Client: The target is a Trm112 family protein from Gammaproteobacteria: MGLFDFLLSDDARKDAVAVEIDLEAGVLERCDVCRAVFDRGHDDRLPAADALAHELFDRNDPRVALFRGDRDELLRRLRSAREPIPYNCICEDAG

The starting antibody Fv is: VH: QVHLVQSGSELKKPGASVKVSCKASGYTPNIKFYKWVRQAPGQGLEWMGWIPIGTGEPAYAQGFTGRFVFSLDTSVDTAFLEISSLKTEDTGIYYCATVSEPKRDRSGGRGDVEHVWGRGTLVTVSS VL: QSVLTQPPSASGTPGQSVNISCSGSSSNIGGNYMYWYQQLPGTAPKLLIYRDNIRQSGVPDRFSGSKSDTSASLAISGLRSEDEADYYCATFDRSRRIGLFGGGTKLTVL

Computed backbone of the complex, before any changes:
């Protein structure tokens, strides 16, 4: 979460946490050049994302404090926050 | 289908400014960016730079980092190119182009992207 | 010189095939999708091929694209007089963080 997360709604901030977990677990990717987040369909990595989410809750990590212990909400968002994510980094479509 | 409608031709004197508009109309799902392409008379295509819609942060190719400004008005799905302190070598046709990506389908496959170009805006700079 | 190198001209006779080459580097062609554009005189560029080898809707199957390592090629079979145009390759360049066009190839059909 960056410097400007205080400008986001709670809903947007919760989705951002889900996206960061999905990035860490390899469900989503980030381009080194344009920094765009994109989704190549790594559904096989969702169990790793779920495990990371549970781990963060278990240790009371500040990143998940916004969820107030609602693990099921975060697990849902690990899937639903992918909906607006493009399939390719924008560099790949810029030619 | 996405359509890009560009503003009309401009005749300007050196030292003036011009602002070219590029309005996206029609069905515009997941428009990712606008790119700008210049073509001087008798010359090839030049990739001037782009402005990703998600960030609104323009990037410019070398040679276009000074007098050229890209901007967006997302409330009306319009991109702009402004050229200040016009020179005769700025004469040319200026194209905007974009891409849109359809929704993810239920099978996990991906639909085709749609690549769209405006018809171009002629900018003539002469004394 | 353009970073992406194309021959400045190419020619063929009706019914024959022609290939137009585009050479670059690992930071552009080698790592990114290739695009091919046709430009008829006095008109905007028209996308023919995107993502290396996918034809845009409405483009005849006699146009095809291919890529190997840091080079790409546009092939036109069954050449017709209406194919007389300028052809541009395009891609993104990761080291320059911008898009690129080749210098263009003027195709003459004799």
């Amino acid at each position: 979460m960056g410097l400007f997360d205080f400008l986001l709604s709670d809903d947007a901030r919760k989705d951002a946490v889900a996206v960061e977990i999905d990035l860490e677990a390899g469900v989503l990717e980030r381009c080194d050049v344009c920094r765009a987040v994109f989704d190549r369909g790594h559904d096989d990595r969702l169990p790793a994302a779920d495990a990371l989410a549970h781990e963060l809750f278990d240790r009371n990590d500040p990143r998940v404090a916004l969820f107030r212990g609602d693990r099921d909400e975060l697990l849902r968002r690990l899937r639903s926050a992918r909906e607006p994510i493009p399939y390719n980094c924008i560099c790949e479509d810029a030619g | 289908q996405v359509h890009l409608v560009q503003s009309g031709s401009e005749l300007k004197k050196p030292g003036a400014s011009v602002k070219v508009s590029c309005k996206a109309s029609g069905y515009t799902p997941n428009i990712k960016f606008y790119k700008w392409v210049r073509q001087a008379p008798g010359q090839g295509l030049e990739w001037m730079g782009w402005i990703p819609i998600g960030t609104g942060e323009p990037a410019y190719a070398q040679g276009f980092t000074g007098r050229f400004v890209f901007s967006l008005d997302t409330s009306v799905d319009t991109a702009f190119l402004e050229i200040s302190s016009l020179k005769t070598e700025d004469t040319g046709i200026y194209y905007c182009a974009t891409v849109s990506e359809p929704k993810r389908d239920r099978s996990g496959g991906r639909g085709d992207v749609e690549h769209v170009w405006g018809r171009g805006t002629l900018v003539t700079v002469s004394s | 010189q353009s970073v992406l190198t194309q021959p400045p001209s190419a020619s063929g006779t009706p019914g024959q095939s022609v290939n137009i080459s585009c050479s670059g580097s690992s930071s552009n062609i080698g790592g990114n999708y290739m695009y091919w554009y046709q430009q008829l005189p006095g008109t905007a560029p028209k996308l023919l091929i995107y993502r290396d080898n996918i034809r845009q809707s409405g483009v005849p199957d006699r146009f095809s694209g291919s890529k190997s390592d840091t080079s790409a090629s546009l092939a036109i079979s069954g050449l017709r007089s209406e194919d007389e145009a300028d052809y541009y390759c395009a891609t993104f360049d990761r080291s320059r963080r911008i898009g690129l066009f080749g210098g263009g190839t003027k195709l003459t059909v004799l």

Where do they meet?

Consultant: Mainly at the target's C-terminal tail, I90 to G95. All structures and outcomes here come from a prediction model, and real binding may differ. Antibody residues carry HC or LC, for heavy or light chain, and are numbered sequentially along each; unlabelled residues are the target's.

HC F33, HC W50 and LC F92 surround A94, while HC K35, HC W47 and LC Y37 hydrogen-bond to the tail's backbone. HC K32 and LC R51 form salt bridges with D93, and HC R104 with D39.

Client: What does LC Y35L/A90R/R97N do in the first round?

Consultant: It scores below the parent, meaning the best design so far. In the parent, LC Y35 hydrogen-bonds to the E92 backbone, LC A90 sits against G95, and LC R97 bonds to the V33 backbone. The variant has no reliable pose, so crowding of G95 by the bulky arginine is only a guess.

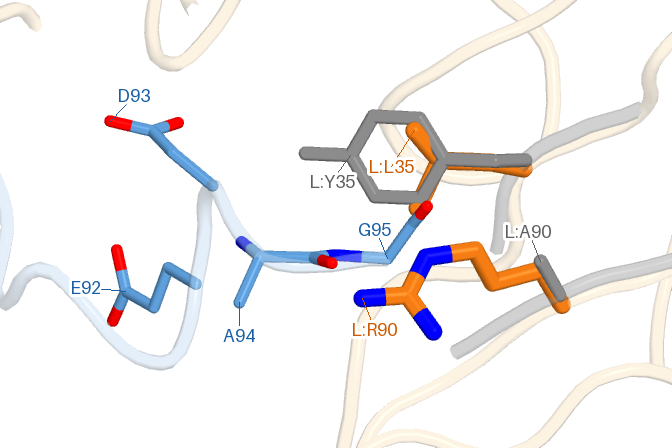
LC Y35L/A90R overlaid on the parent's pose near E92 to G95, with old side chains gray, new ones orange and target residues blue. Throughout, dashed lines are the polar contacts of just the one model drawn; the text counts only contacts that most of the models share.

Client: And HC F33Q with LC F92M?

Consultant: Predicted affinity decreases. HC F33 lies against D93 and A94, and LC F92 against V33, C91 and A94. Their replacements cannot be placed with confidence. Losing aromatic walls around A94 may be the cost, but neither change is isolated.

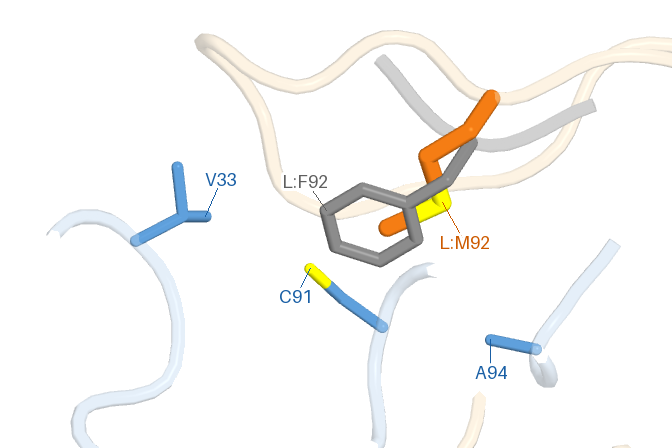
LC F92M with target V33, C91 and A94.

Client: What about HC G54D/K103G?

Consultant: It is a better predicted binder and becomes the parent. HC position 54 has no stable contact before or after, and HC position 103 trades a glancing touch on Y87 for others on E83 and P84. LC Y35 gains a hydrogen bond to D93, while HC K32 loses its salt bridge there. Glycine may let the loop settle differently, but the contacts leave the gain unclear.

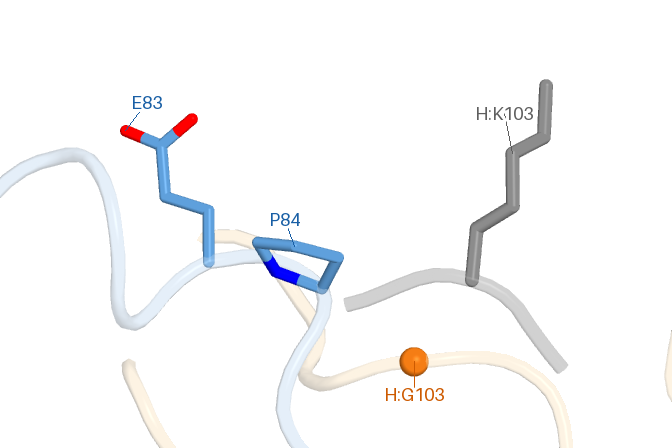
HC K103G near target E83 and P84, with the old binder overlaid on the new pose.

Client: How does LC Y33L/Y35V fare?

Consultant: It scores about level, so the parent stays. The tyrosines' hydrogen bonds to N88, E92 and D93 disappear, but LC L33 still rests on E92 and LC V35 on G95. Those bonds appear dispensable.

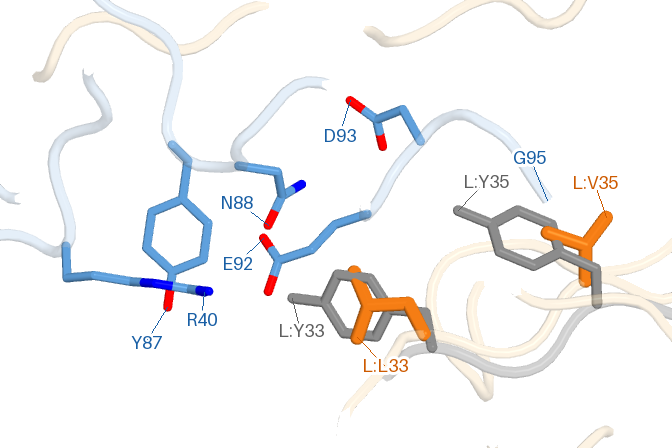
LC Y33L/Y35V with target N88, E92, D93 and G95.

Client: And LC R51K?

Consultant: Predicted affinity is about unchanged, and the change is not kept. Arginine forms a salt bridge with D93, whereas lysine only brushes N88. HC R110 gains contacts with I85 and P86, which may compensate.

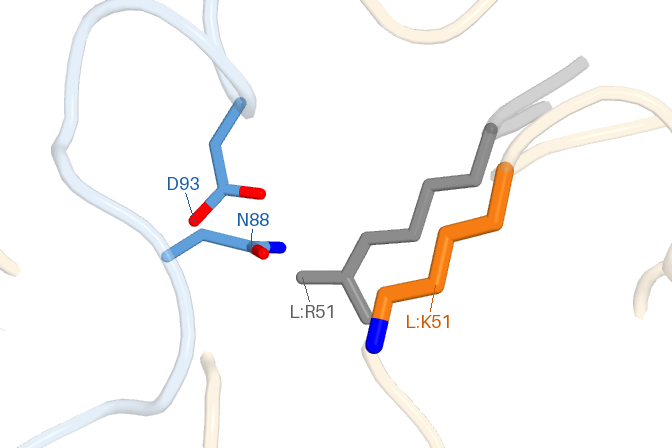
LC R51K with target N88 and D93.

Client: What comes of HC E101D/H115N?

Consultant: The modelled interface holds about steady, and the parent remains. Asparagine loses the histidine's faint contact with D93. Aspartate, like the glutamate before it, puts negative charge near D93, so shortening the side chain presumably leaves that repulsion in place.

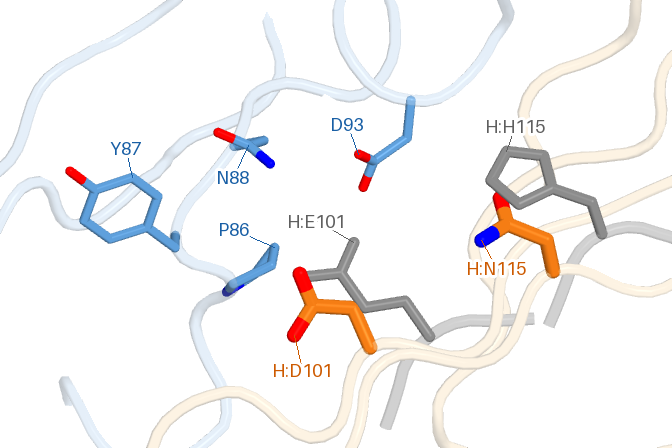
HC E101D/H115N with target P86, Y87, N88 and D93.

Client: How about HC R104S/R110H with LC Y33N?

Consultant: That is a poorer predicted binder. HC S104 gives up the D39 salt bridge and merely grazes E83. HC H110 keeps the contact with Y87, and LC N33 hydrogen-bonds to E92 instead of N88. The lost bridge may matter, though LC contacts with D93, A94 and G95 also go.

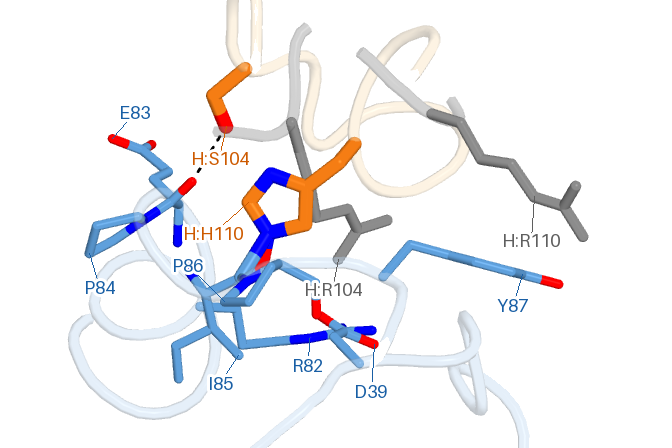
HC R104S/R110H with target D39, R82, E83 and Y87.

Client: And HC K32V/E101L with LC Y35N?

Consultant: Predicted affinity increases, and all three changes carry forward. HC V32 keeps the contact with I90. HC L101 removes the negative charge beside D93 and nestles against P86 and I90. LC N35 hydrogen-bonds to the G95 backbone in place of E92 and D93. Leucine plausibly suits this nonpolar patch better than either acid, but the credit cannot be divided.

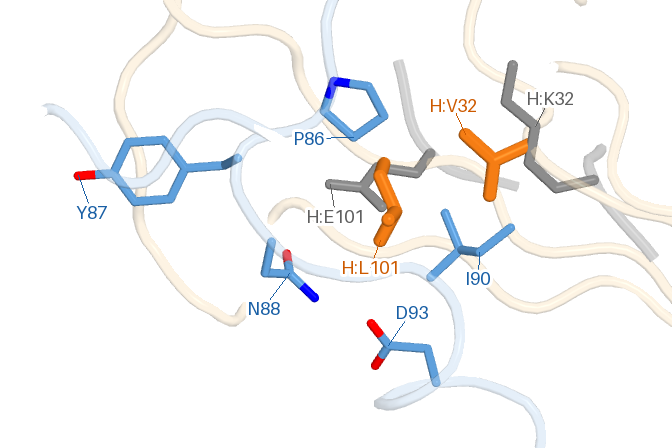
HC K32V/E101L with target P86, I90 and D93.

Client: What does HC R104I with LC A90K/F92I do?

Consultant: It scores far below the parent, with no dependable pose. Isoleucine cannot reproduce the salt bridges from HC R104 to D39 and D43, lysine may be too long beside G95, and the ring against V33, C91 and A94 is gone. Any of these could contribute.

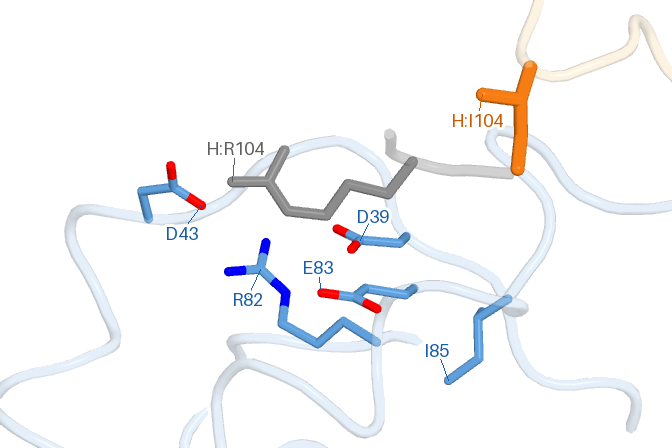
HC R104I overlaid on the parent's pose near target D39, D43, R82 and E83.

Client: And HC V113Y alone?

Consultant: The modelled interface deteriorates. Tyrosine presses against D93, which valine hardly reaches, but the pose shifts and HC R104 loses its D39 salt bridge and R82 contact. The added bulk seems to displace the binder.

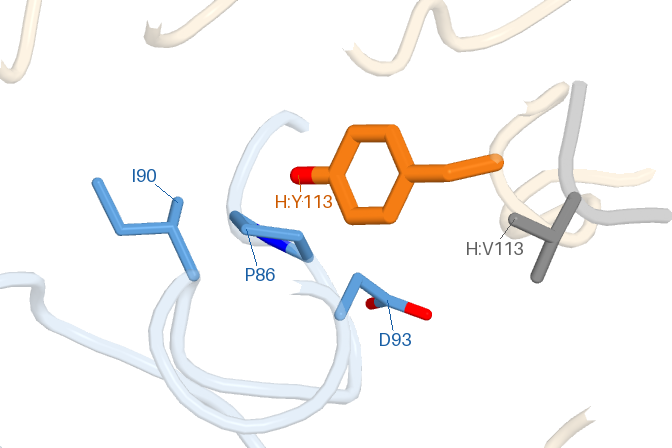
HC V113Y with target P86, I90 and D93.

Client: What about HC T55L with LC F92G/R94T?

Consultant: Predicted affinity decreases sharply. In the parent, HC T55 touches R35, LC F92 covers V33, C91 and A94, and LC R94 skims V33 and nearby cysteines. The variant's placement is uncertain. Glycine would leave a gap where the ring sits, a plausible but unisolated cause.

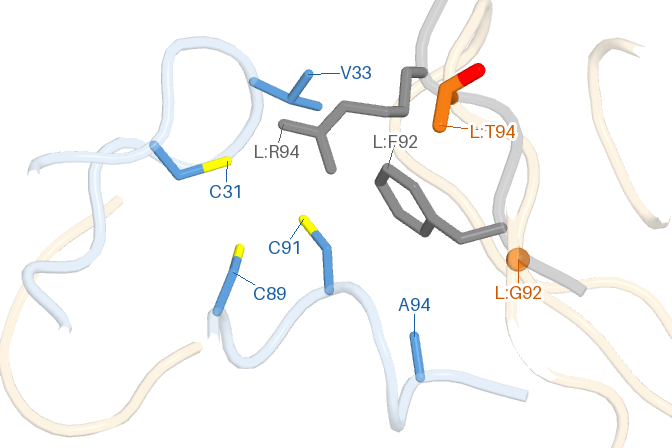
LC F92G/R94T with target C31, V33, C89, C91 and A94.

Client: How does HC F33P compare?

Consultant: It scores about the same and is not adopted. Proline retains I90 but lets go of D93 and A94, while HC L101 and LC Y33 pick up D93. This ring looks replaceable, which hints that LC F92M matters more in round two, although proline is not glutamine.

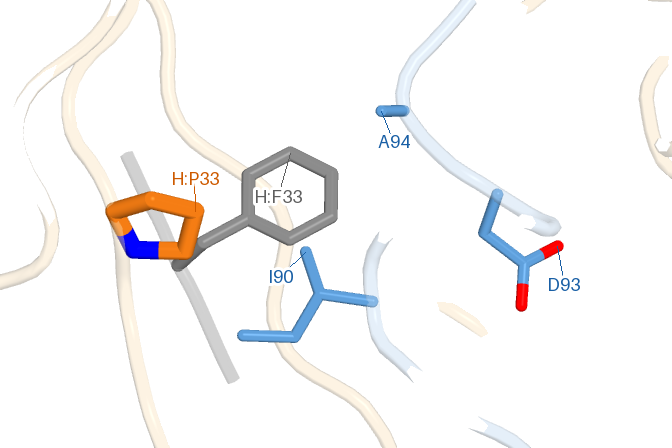
HC F33P with target I90, D93 and A94.

Client: And HC G108K?

Consultant: It is a comparable predicted binder, so the parent stands. A faint contact with Y87 gives way to one with R82. The pose shifts, HC R110 gains Y87, and HC R104 loses its D39 bridge, so losing that bridge is apparently not always costly.

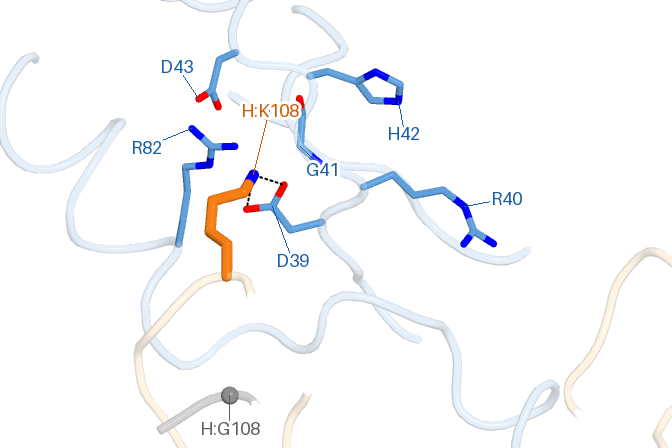
HC G108K near target D39, D43 and R82, with the old binder overlaid on the new pose.

Client: What happens with LC N32E?

Consultant: The modelled interface improves, making this the parent. Asparagine lightly touches C91 and E92, whereas glutamate has no lasting contact. Elsewhere, HC H115 settles against D93. The gain belongs to this single change, but its own contacts do not explain it.

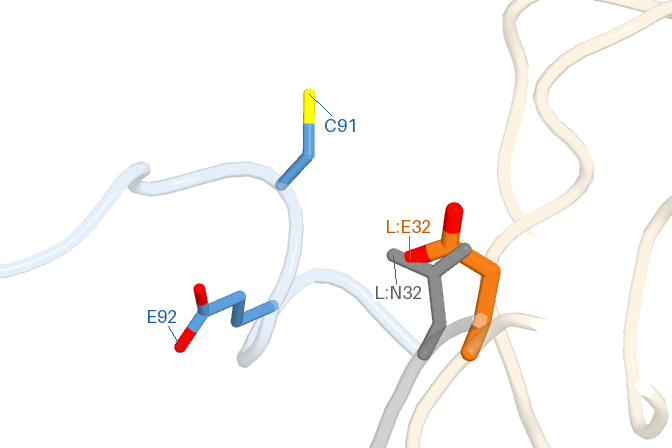
LC N32E with target C91 and E92.

Client: And HC G108S/G111S/H115F?

Consultant: It is a far poorer predicted binder. Neither the glycines nor the serines contact the target steadily. Phenylalanine lies against D93 as histidine does, and HC L101 loses I90. The serines may restrict the loop's shape, or a nonpolar ring may suit the aspartate badly.

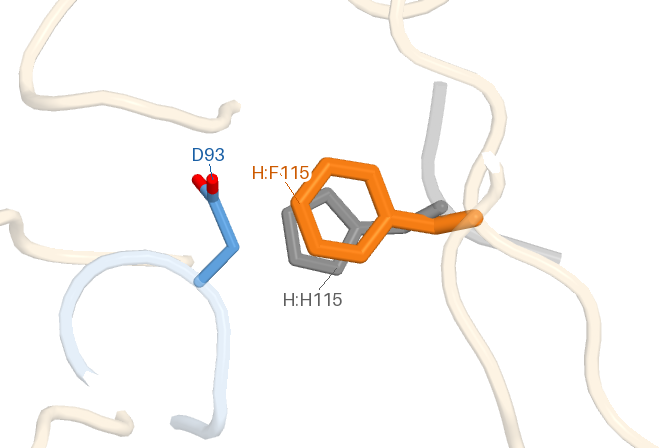
HC H115F with target D93.

Client: What about HC G108S/H115F with LC R51K?

Consultant: This also scores far below the parent. HC S108 remains out of contact, HC F115 scarcely reaches D93, and LC K51 swaps the D93 bridge for a slight touch on N88. HC D54 and HC T55 lose the parent's contacts with R35 to V37. Since LC R51K and HC G108K are each neutral on earlier parents, suspicion falls on HC H115F, though it never appears without HC G108S.

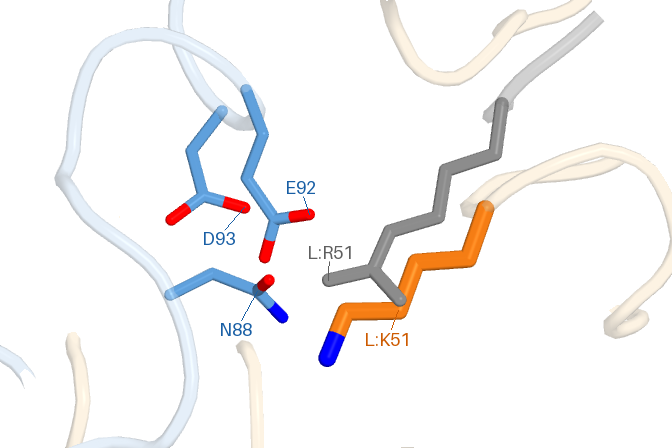
LC R51K with target N88, E92 and D93.

Client: And HC S107D with LC E32N/R97L?

Consultant: Predicted affinity decreases. HC position 107 has no steady contact either way. LC N32 bonds to the C91 backbone and touches E92, yet undoes a favorable change. LC L97 still meets V33 but loses arginine's hydrogen bonds to the D32 and V33 backbone, and the contacts with R35 to V37 go too. Either LC change could contribute.

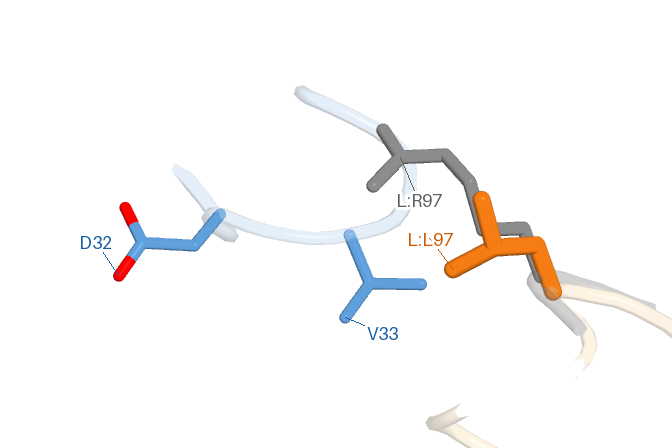
LC R97L with target D32 and V33.

Client: Which design is best overall?

Consultant: The one carrying HC K32V/G54D/E101L/K103G and LC N32E/Y35N. It is a far better predicted binder than the start, with moderate confidence in its modelled interface: VH: QVHLVQSGSELKKPGASVKVSCKASGYTPNIVFYKWVRQAPGQGLEWMGWIPIDTGEPAYAQGFTGRFVFSLDTSVDTAFLEISSLKTEDTGIYYCATVSLPGRDRSGGRGDVEHVWGRGTLVTVSS VL: QSVLTQPPSASGTPGQSVNISCSGSSSNIGGEYMNWYQQLPGTAPKLLIYRDNIRQSGVPDRFSGSKSDTSASLAISGLRSEDEADYYCATFDRSRRIGLFGGGTKLTVL

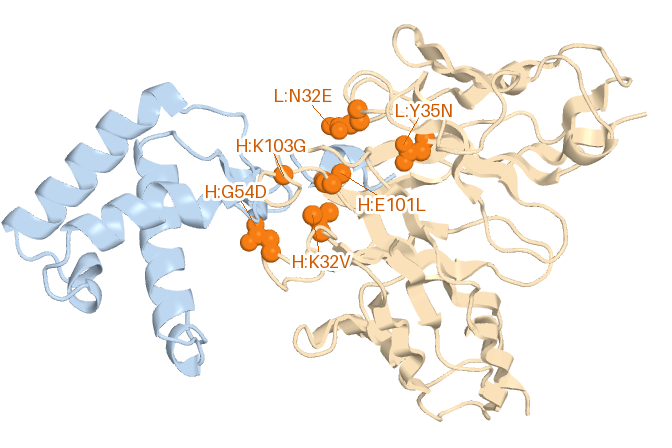
The final complex, with the target pale blue, the binder pale orange and side chains that differ from the start as orange spheres.

Client: What does this target want from a binder?

Consultant: The predictions favor a pocket for its tail: aromatic HC W50 and LC F92 around C91 and A94, small LC A90 beside G95, and backbone hydrogen bonds from HC K35, HC W47, LC N35 and LC Y37. They favor nonpolar HC V32 and HC L101 on the patch around I90, arginine at HC 104 toward D39 and D43 and at LC 97 toward the D32 and V33 backbone, and glutamate at LC 32. Much of this rests on grouped changes or unvaried positions.

With that caution, they argue against long basic side chains at LC 90, removing the ring at LC 92, tyrosine at HC 113, and pairing HC G108S with HC H115F.